The starting design was an antibody Fv modelled against a small CPxCG-related zinc finger protein from Halobacteria. Every structure and outcome here reflects a computed view of the interface, not a laboratory measurement.

Target sequence: MRCPNCGAPTVVFTIPEAVLDAMPETRPGAALCTRCLTVTPVDEPPDETPDWTAVHETFPTDDEAAATVGALLALVDSLALYRSEIEEIARHAESLGVDVMLVLDRLAADDGVDPHFDIDRRRAQLEQLLE

Starting design: VH: QVQLVQSGAEVKKPGASVKVSCKASGYTFTDNIINWMRQAPGQGLEWMGWISTYNGHKTYADKFQGRVTFTLDTSISTAYMELSRLRSDDTAVYYCARADDTGEPDYFDYWGQGTLVTVSS VL: DVVMTQSPLSLPVTLGQPASISCRSSQSPLQSFGKVVVHWYLQKPGQSPQLLIYLNSNRASGVPDRFSGSGSGTDFTLKISRVEAEDVGVYYCMQVFKGRFTFGQGTKLEIK

Predicted complex (target, then binder):
Amino acid sequence: MRCPNCGAPTVVFTIPEAVLDAMPETRPGAALCTRCLTVTPVDEPPDETPDWTAVHETFPTDDEAAATVGALLALVDSLALYRSEIEEIARHAESLGVDVMLVLDRLAADDGVDPHFDIDRRRAQLEQLLE
Amino acid sequence: QVQLVQSGAEVKKPGASVKVSCKASGYTFTDNIINWMRQAPGQGLEWMGWISTYNGHKTYADKFQGRVTFTLDTSISTAYMELSRLRSDDTAVYYCARADDTGEPDYFDYWGQGTLVTVSS
Amino acid sequence: DVVMTQSPLSLPVTLGQPASISCRSSQSPLQSFGKVVVHWYLQKPGQSPQLLIYLNSNRASGVPDRFSGSGSGTDFTLKISRVEAEDVGVYYCMQVFKGRFTFGQGTKLEIK
């Protein structure tokens, strides 16, 4: 599946049940663009665990952890609008052992990633939210 | 008090370039986004793009890609918009506006006074 | 690209009477997890636009409480409970989607 924003390959995944109710719209899956990080709803996600290293070599490999970060990336460009949802999703990722700030830093530093949003600024705002 | 003060009106010939300035005061310049809009005579508002004053990242509306350039001089809290290869249908009032990038869907809380650019042969 | 469609484009109103302006977004919920939010601007004759309503329903500083915004999904409304002479101008709705901003065509409010 190709990104509707930039045409790059996407990683298609099931949204974890633990964070599904935090999403503004309840959809079963999503597609995360490996270049611009655009996240698009998907109604019939495949059952197979995707190759999360397609996003970044150091991206979380545990499927629920990685998919939780994918759900976070769907909302983080609208942080103040979805503050409580973003906090819940980010804390769930942390409970699964993910260093969310480090993941964002690594995506920001990768020349192969060209985010559709100001990832450095959202990372700073998210850090303040989670203190 | 927040202010955005733009440079004065300009008259240009087709094929020339224009550079409009937008000087900010009354707030921390480097924490915001500056958007550029234009309004042709008798027409509605048209978004041209934005530049982040935090890191210089920018987005241009597709219509202006390749003709418009946004730049900053943070030492004097000033944003610039340069439009090249001017045509008569580029005659408009050009506006800068501040968006407070707090992670909300952006809106323009303060606008400059506008700069009339007239392109005529 | 998102298209914002305003209705009506011309709105003559008697002083003291209510006015209502609608705005519809072409944004598809199939392409975004985020909800549509709309902002409203007023451009009085000879002036720069000014923020009137942000995030659907919040009044900007100094905006009288006769102005209200509402809406959900893709349909949004600005209401003026009692039109005053100072309300004359062009009203624009605006949305951001994936870092790109789109204005409606504008609604010209005039006193008849």

Binder residues carry H: (heavy chain) or L: (light chain) and are numbered sequentially along each chain; unprefixed residues belong to the target. In CDR-L1, L:Phe33 nestled among Ile15, Met23, Arg27, Ala30, Pro41 and Ala74, while L:Lys35 made a backbone hydrogen bond with Tyr82. L:Val37 and H:Pro105 both rested on Leu81. H:Asn55 hydrogen-bonded to Asp118, and H:Asp31 and H:Asp101 made backbone hydrogen bonds with Arg121. This design was the initial running best.

The first mutant, L:p.Phe33Tyr + L:p.Lys35Phe, altered the ring lying against Ile15 and its neighbours and the lysine bonded to Tyr82. With this pair in place, the target was predicted to be engaged far worse than by the running best. No reliable pose emerged. A hydroxyl may have been unwelcome in that largely nonpolar patch, or a ring too bulky at L:35, but the effects could not be separated.

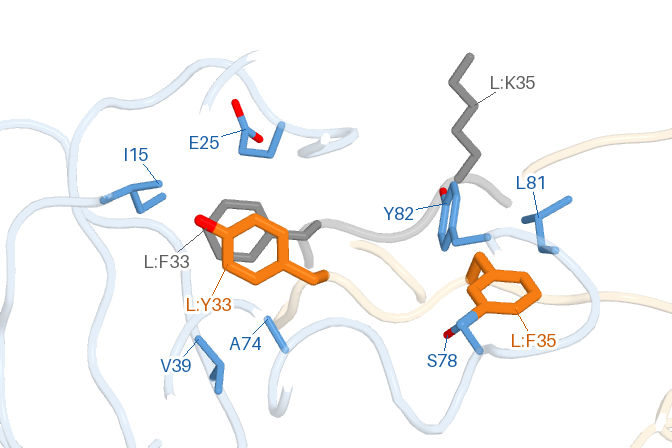
L:p.Phe33Tyr + L:p.Lys35Phe near Ile15, Ala74, Leu81 and Tyr82, with old side chains gray, new ones orange and target residues blue. The close-ups each come from a single predicted structure, whose polar contacts are dashed; the text follows the consensus of the predictions, so the two can differ.

H:p.Pro105Tyr + L:p.Val36Pro replaced the CDR-H3 proline on Leu81 and a CDR-L1 valine with no consistent target contact. The binder was predicted to rank far below the running best. It could not be placed with confidence. Removing a proline from one loop and adding one to another might have reshaped either.

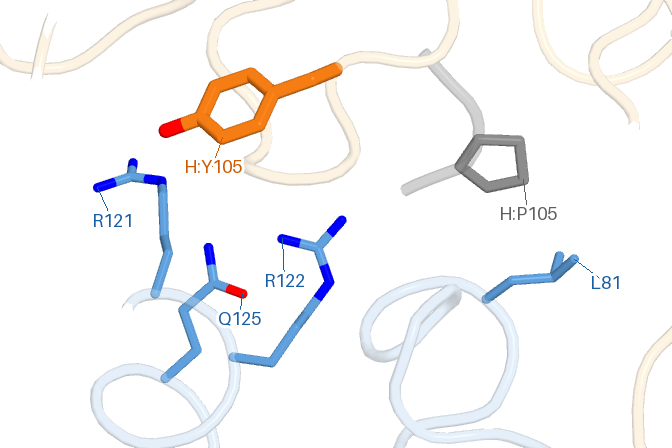
H:p.Pro105Tyr laid onto the earlier design's pose, with Leu81, Arg121, Arg122 and Gln125.

L:p.Val37Tyr enlarged the CDR-L1 valine that leaned on Leu81. Its computed effect on binding was strongly detrimental. The pose was again uncertain, but this substitution stood alone, suggesting that the space beside Leu81 suited a compact aliphatic group and could not take a phenol ring.

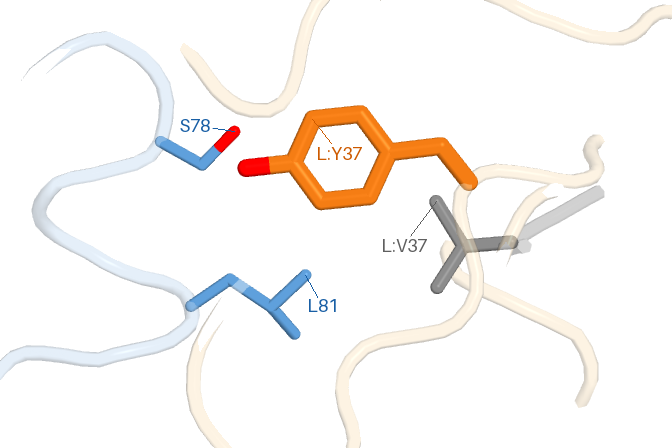
L:p.Val37Tyr laid onto the earlier design's pose, beside Ser78 and Leu81.

H:p.Gly103Pro changed a CDR-H3 glycine that grazed Ala80, Arg122 and Gln125. Introducing it brought a decline in predicted binding, and the start remained the running best. There was no dependable pose to inspect. Proline restricts backbone angles and lacks an amide hydrogen, and either property could have hindered the loop's approach.

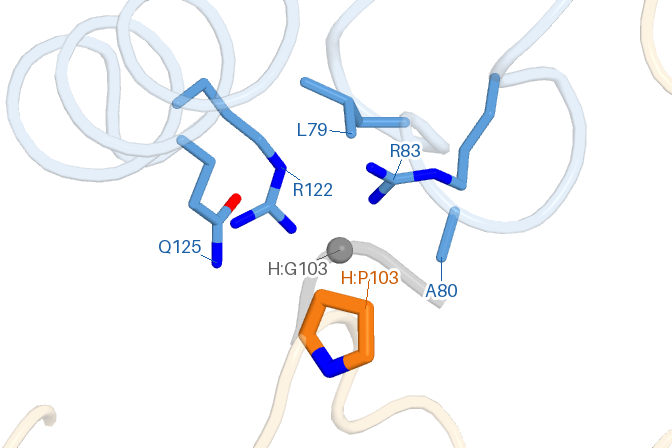
H:p.Gly103Pro laid onto the earlier design's pose, with Leu79, Ala80, Arg122 and Gln125.

H:p.Glu104Gly removed the side chain of the adjacent residue, which had only brushed Ala80. With glycine in place, the target was predicted to be engaged far better, and this mutant became the running best. H:Gly104 formed a hydrogen bond with Ala80, main chain to main chain. Backbone hydrogen bonds also appeared from H:Gly103 to Arg122 and from H:Asp100 to Arg121, and H:Trp50 settled against Asp118. Glycine's small size and torsional freedom probably let CDR-H3 lie closer to the target's helices.

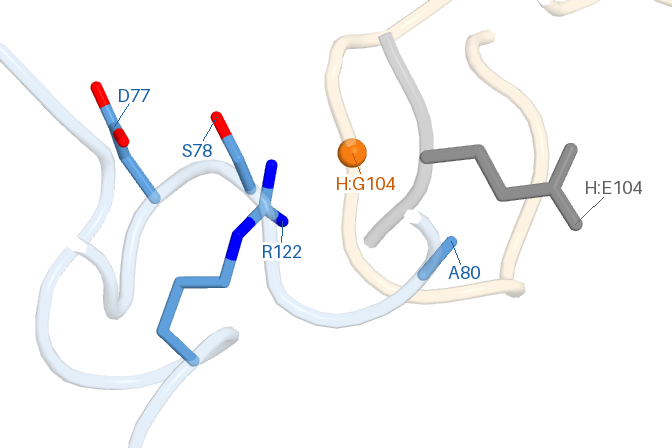
H:p.Glu104Gly with Asp77, Ser78, Ala80 and Arg122.

In CDR-H2, H:p.Tyr54Ser + H:p.His57Lys replaced a tyrosine lying on Asp120 and Arg121 and a histidine that scarcely reached Pro115. The binder was expected to rank above the running best, and both substitutions were carried forward. H:Lys57 formed a salt bridge with Asp114 and a hydrogen bond to the Pro115 backbone, while H:Ser54 only skimmed Asp118 and Asp120. Elsewhere, H:Asp106 came near the similarly charged Asp77. A long cationic side chain plausibly suited this acidic target loop, although neither substitution was tested alone.

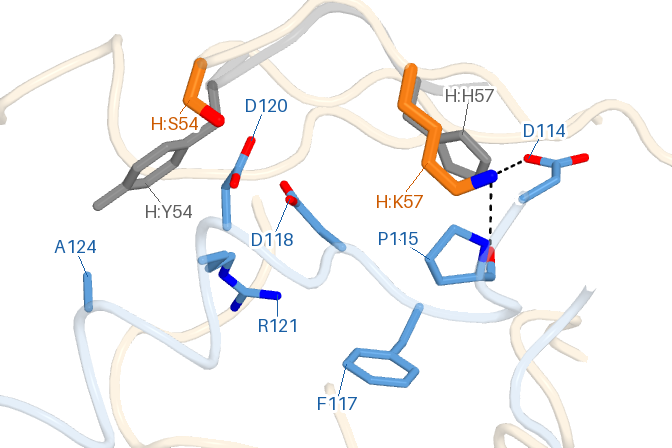
H:p.Tyr54Ser + H:p.His57Lys with Asp114, Pro115, Asp118, Asp120 and Arg121.

H:p.Pro105Ala + L:p.Leu55Tyr changed the proline, now against both Ser78 and Leu81, and a CDR-L2 leucine at the fringe of Ala80 and Leu81. The modelled effect on binding was severely detrimental. L:Tyr55 pressed on Ala80 and Leu81, but H:Ala105 made only a glancing contact with Ala80. Despite new hydrogen bonds elsewhere, H:Ile33 came away from Asp118 and Arg121, and H:Trp50 from Phe117. Losing the proline ring may have loosened CDR-H3, or the tyrosine may have nudged the Fv aside.

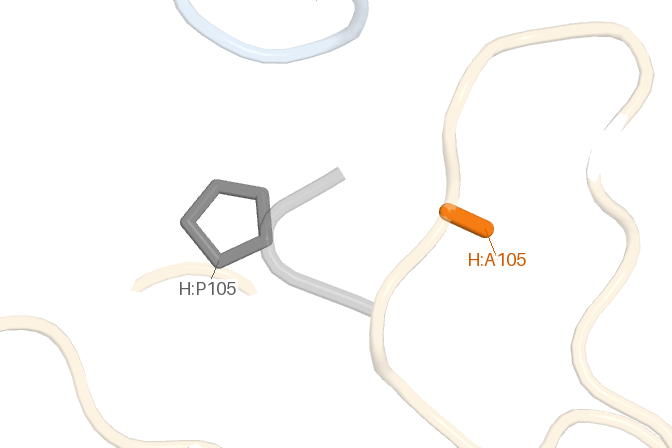
H:p.Pro105Ala with the old binder laid onto the new pose and no target residue near enough to draw.

H:p.Gly104Ile put a branched side chain on the glycine bonded to the Ala80 backbone. The result was a steep decline in predicted binding. Isoleucine lay against Ala80, but the main-chain bond was gone, as was one between H:Gly103 and Leu79. H:Ile33 also left Asp118, and H:Trp50 left Phe117. Added nonpolar contact apparently could not replace a close backbone fit.

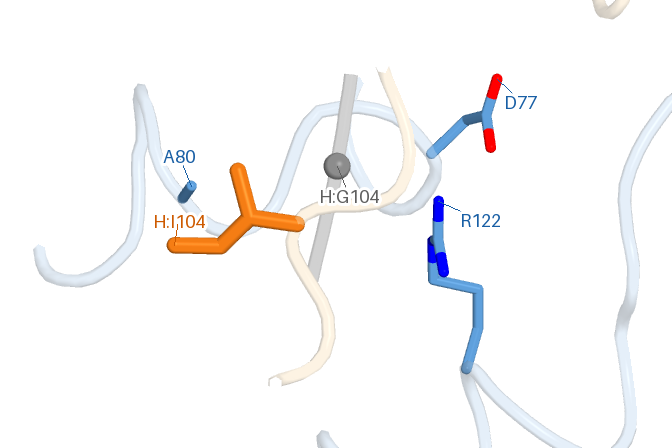
H:p.Gly104Ile with Asp77, Ala80 and Arg122.

L:p.Ser32His replaced a CDR-L1 serine in faint contact with Glu25 and Pro41. With histidine in place, the target was predicted to be engaged about as well as by the running best, which was retained. Histidine touched the same residues just as lightly, suggesting a peripheral position. Backbone hydrogen bonds appeared from L:Leu30 to Arg27 and from L:Gly34 to Glu25, without evident benefit.

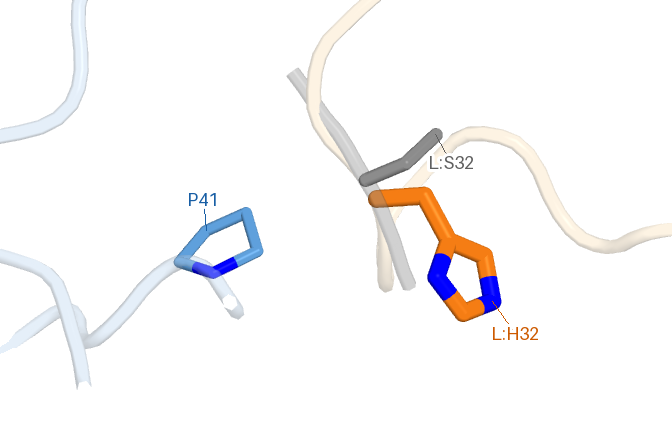
L:p.Ser32His beside Pro41.

H:p.Gly104Ser + L:p.Ser32Val changed that same serine along with the glycine paired with Ala80. The binder was predicted to rank far below the running best. H:Ser104 lost the Ala80 bond and merely grazed Gln125, and H:Gly103 lost its bond to Arg122. L:Val32 made no lasting contact, while L:Phe33 traded Arg27 for Glu25 and Thr40. Even a small side chain at H:104 may have disturbed the loop, though the valine could have contributed.

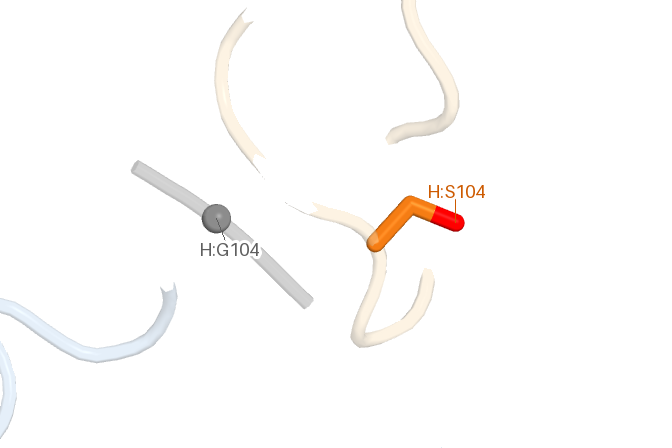
H:p.Gly104Ser with the old binder laid onto the new pose and no target residue within drawing range.

H:p.Gly104Glu + L:p.Ser32Thr again replaced the glycine on Ala80 and the serine near Glu25 and Pro41. The computed effect on binding was strongly detrimental. H:Glu104 lay against Leu79, Ala80 and Arg122 and hydrogen-bonded to the Ala80 backbone, while L:Thr32 brushed Pro41. However, H:Gly103 lost Leu79, H:Pro105 lost Ser78 and H:Trp50 lost Phe117. The threonine's share was unknown, but glutamate seemed to make its own contacts at the expense of its neighbours'.

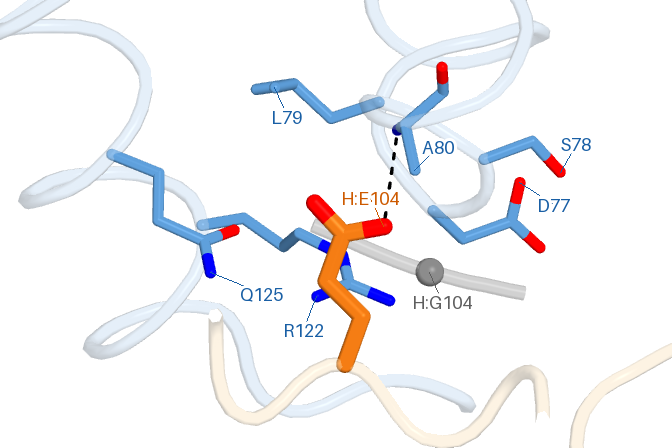
H:p.Gly104Glu with Ser78, Leu79, Ala80 and Arg122.

In CDR-L3, L:p.Lys98Leu replaced a lysine resting on Asn5 and Thr38. Introducing it gave an improvement in predicted binding, and this mutant became the running best. Leucine kept those contacts and added His116, and H:Asn55 regained a hydrogen bond to Asp118. The site probably rewarded branched hydrocarbon bulk and had little use for a charge that formed no salt bridge.

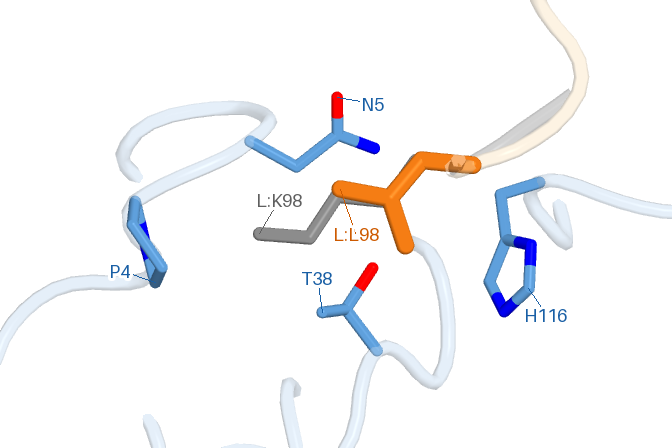
L:p.Lys98Leu with Pro4, Asn5, Thr38 and His116.

H:p.Asp106Asn + L:p.Gln31Tyr changed a CDR-H3 aspartate, by now salt-bridged to Arg121 and Arg122, and a CDR-L1 glutamine skirting Val39, Thr40 and Pro41. With both in place, the target was predicted to be engaged worse than by the running best. H:Asn106 offered only a hydrogen bond to Arg122, and L:Tyr31 hardly met Thr40 and Pro41. Lost charge pairing was the likelier cause, though it was not isolated.

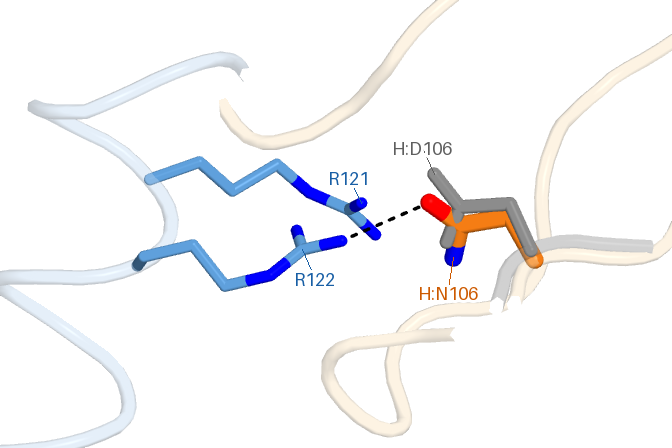
H:p.Asp106Asn with Arg121 and Arg122.

H:p.Asp100Glu + L:p.Gly99Leu lengthened the aspartate that made a backbone hydrogen bond with Arg121 and enlarged a CDR-L3 glycine just touching His116. The binder was expected to rank far below the running best. L:Leu99 sat against His116, but H:Glu100 lost the Arg121 bond. H:Trp50 parted from Phe117 and Asp118, and H:Asn55 lost its bond to Asp118. Extra bulk at either position could have pushed this target loop away from CDR-H2.

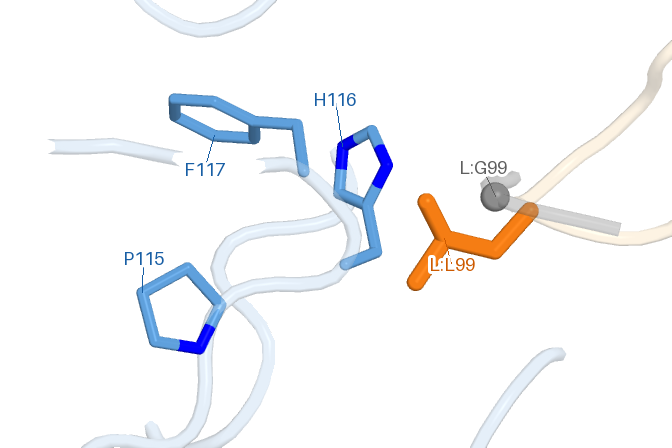
L:p.Gly99Leu with Pro115, His116 and Phe117.

L:p.Leu98Val + L:p.Gly99Arg shortened the leucine spanning Asn5, Thr38 and His116 and replaced the glycine beside His116. The modelled effect on binding was heavily detrimental. L:Val98 kept Asn5 and His116 but no longer reached Thr38. L:Arg99 formed a salt bridge with Asp77 yet lay near the positive Arg122, and H:Trp50 again lost Phe117. Crowding at L:99 would fit both substitutions tried there, with repulsion and reduced packing as possible added costs here.

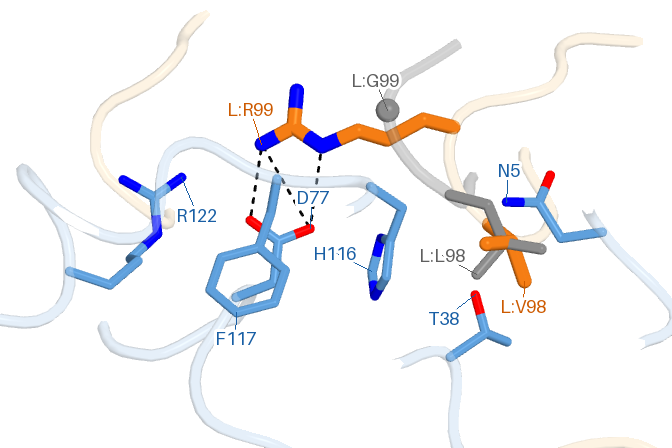
L:p.Leu98Val + L:p.Gly99Arg with Asn5, Thr38, Asp77, His116, Phe117 and Arg122.

The best design of the series carried H:p.Tyr54Ser + H:p.His57Lys + H:p.Glu104Gly + L:p.Lys98Leu. It ranked far above the start in predicted binding, and its interface was modelled with confidence.

Final design: VH: QVQLVQSGAEVKKPGASVKVSCKASGYTFTDNIINWMRQAPGQGLEWMGWISTSNGKKTYADKFQGRVTFTLDTSISTAYMELSRLRSDDTAVYYCARADDTGGPDYFDYWGQGTLVTVSS VL: DVVMTQSPLSLPVTLGQPASISCRSSQSPLQSFGKVVVHWYLQKPGQSPQLLIYLNSNRASGVPDRFSGSGSGTDFTLKISRVEAEDVGVYYCMQVFLGRFTFGQGTKLEIK

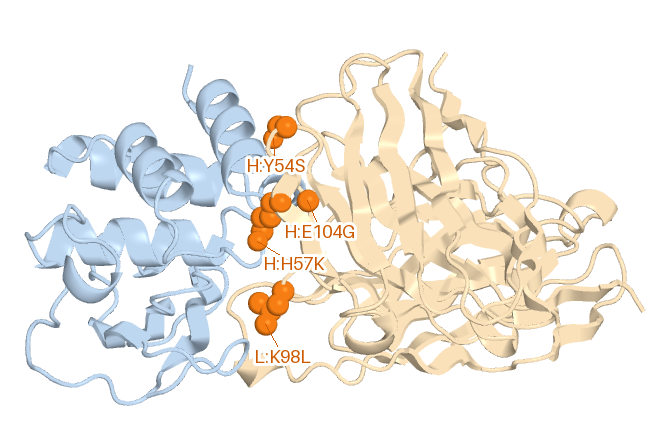
The whole final complex, with the target pale blue, the binder pale orange and side chains that differ from the start as orange spheres.

Overall, the predictions favored a CDR-H3 that met the target with its backbone: glycines at H:103 and H:104 bonded to Leu79 and Ala80, followed by H:Pro105 against Ser78 and Leu81. Around it they favored matched charges, with H:Asp106 facing Arg121 and Arg122 and H:Lys57 facing Asp114. Nonpolar H:Ile33 and H:Trp50 covered the stretch from Phe117 to Arg121, small polar H:Ser52 and H:Asn55 hydrogen-bonded to Asp118, and H:Asp100 kept its backbone bond with Arg121. On the light chain, the preferred arrangement had phenylalanine at L:33 in the patch around Ile15 and Met23, L:Lys35 and a compact L:Val37 on Leu81, and leucine at L:98 across Asn5, Thr38 and His116.

The predictions disfavored every side chain tried at H:104, proline at H:103 and tyrosine at L:37. On the weaker evidence of paired substitutions, they also argued against replacing H:Pro105, neutralizing H:Asp106, adding bulk at L:99, or altering L:Phe33 and L:Lys35 together. New local contacts did not pay when the surrounding loops lost their fit.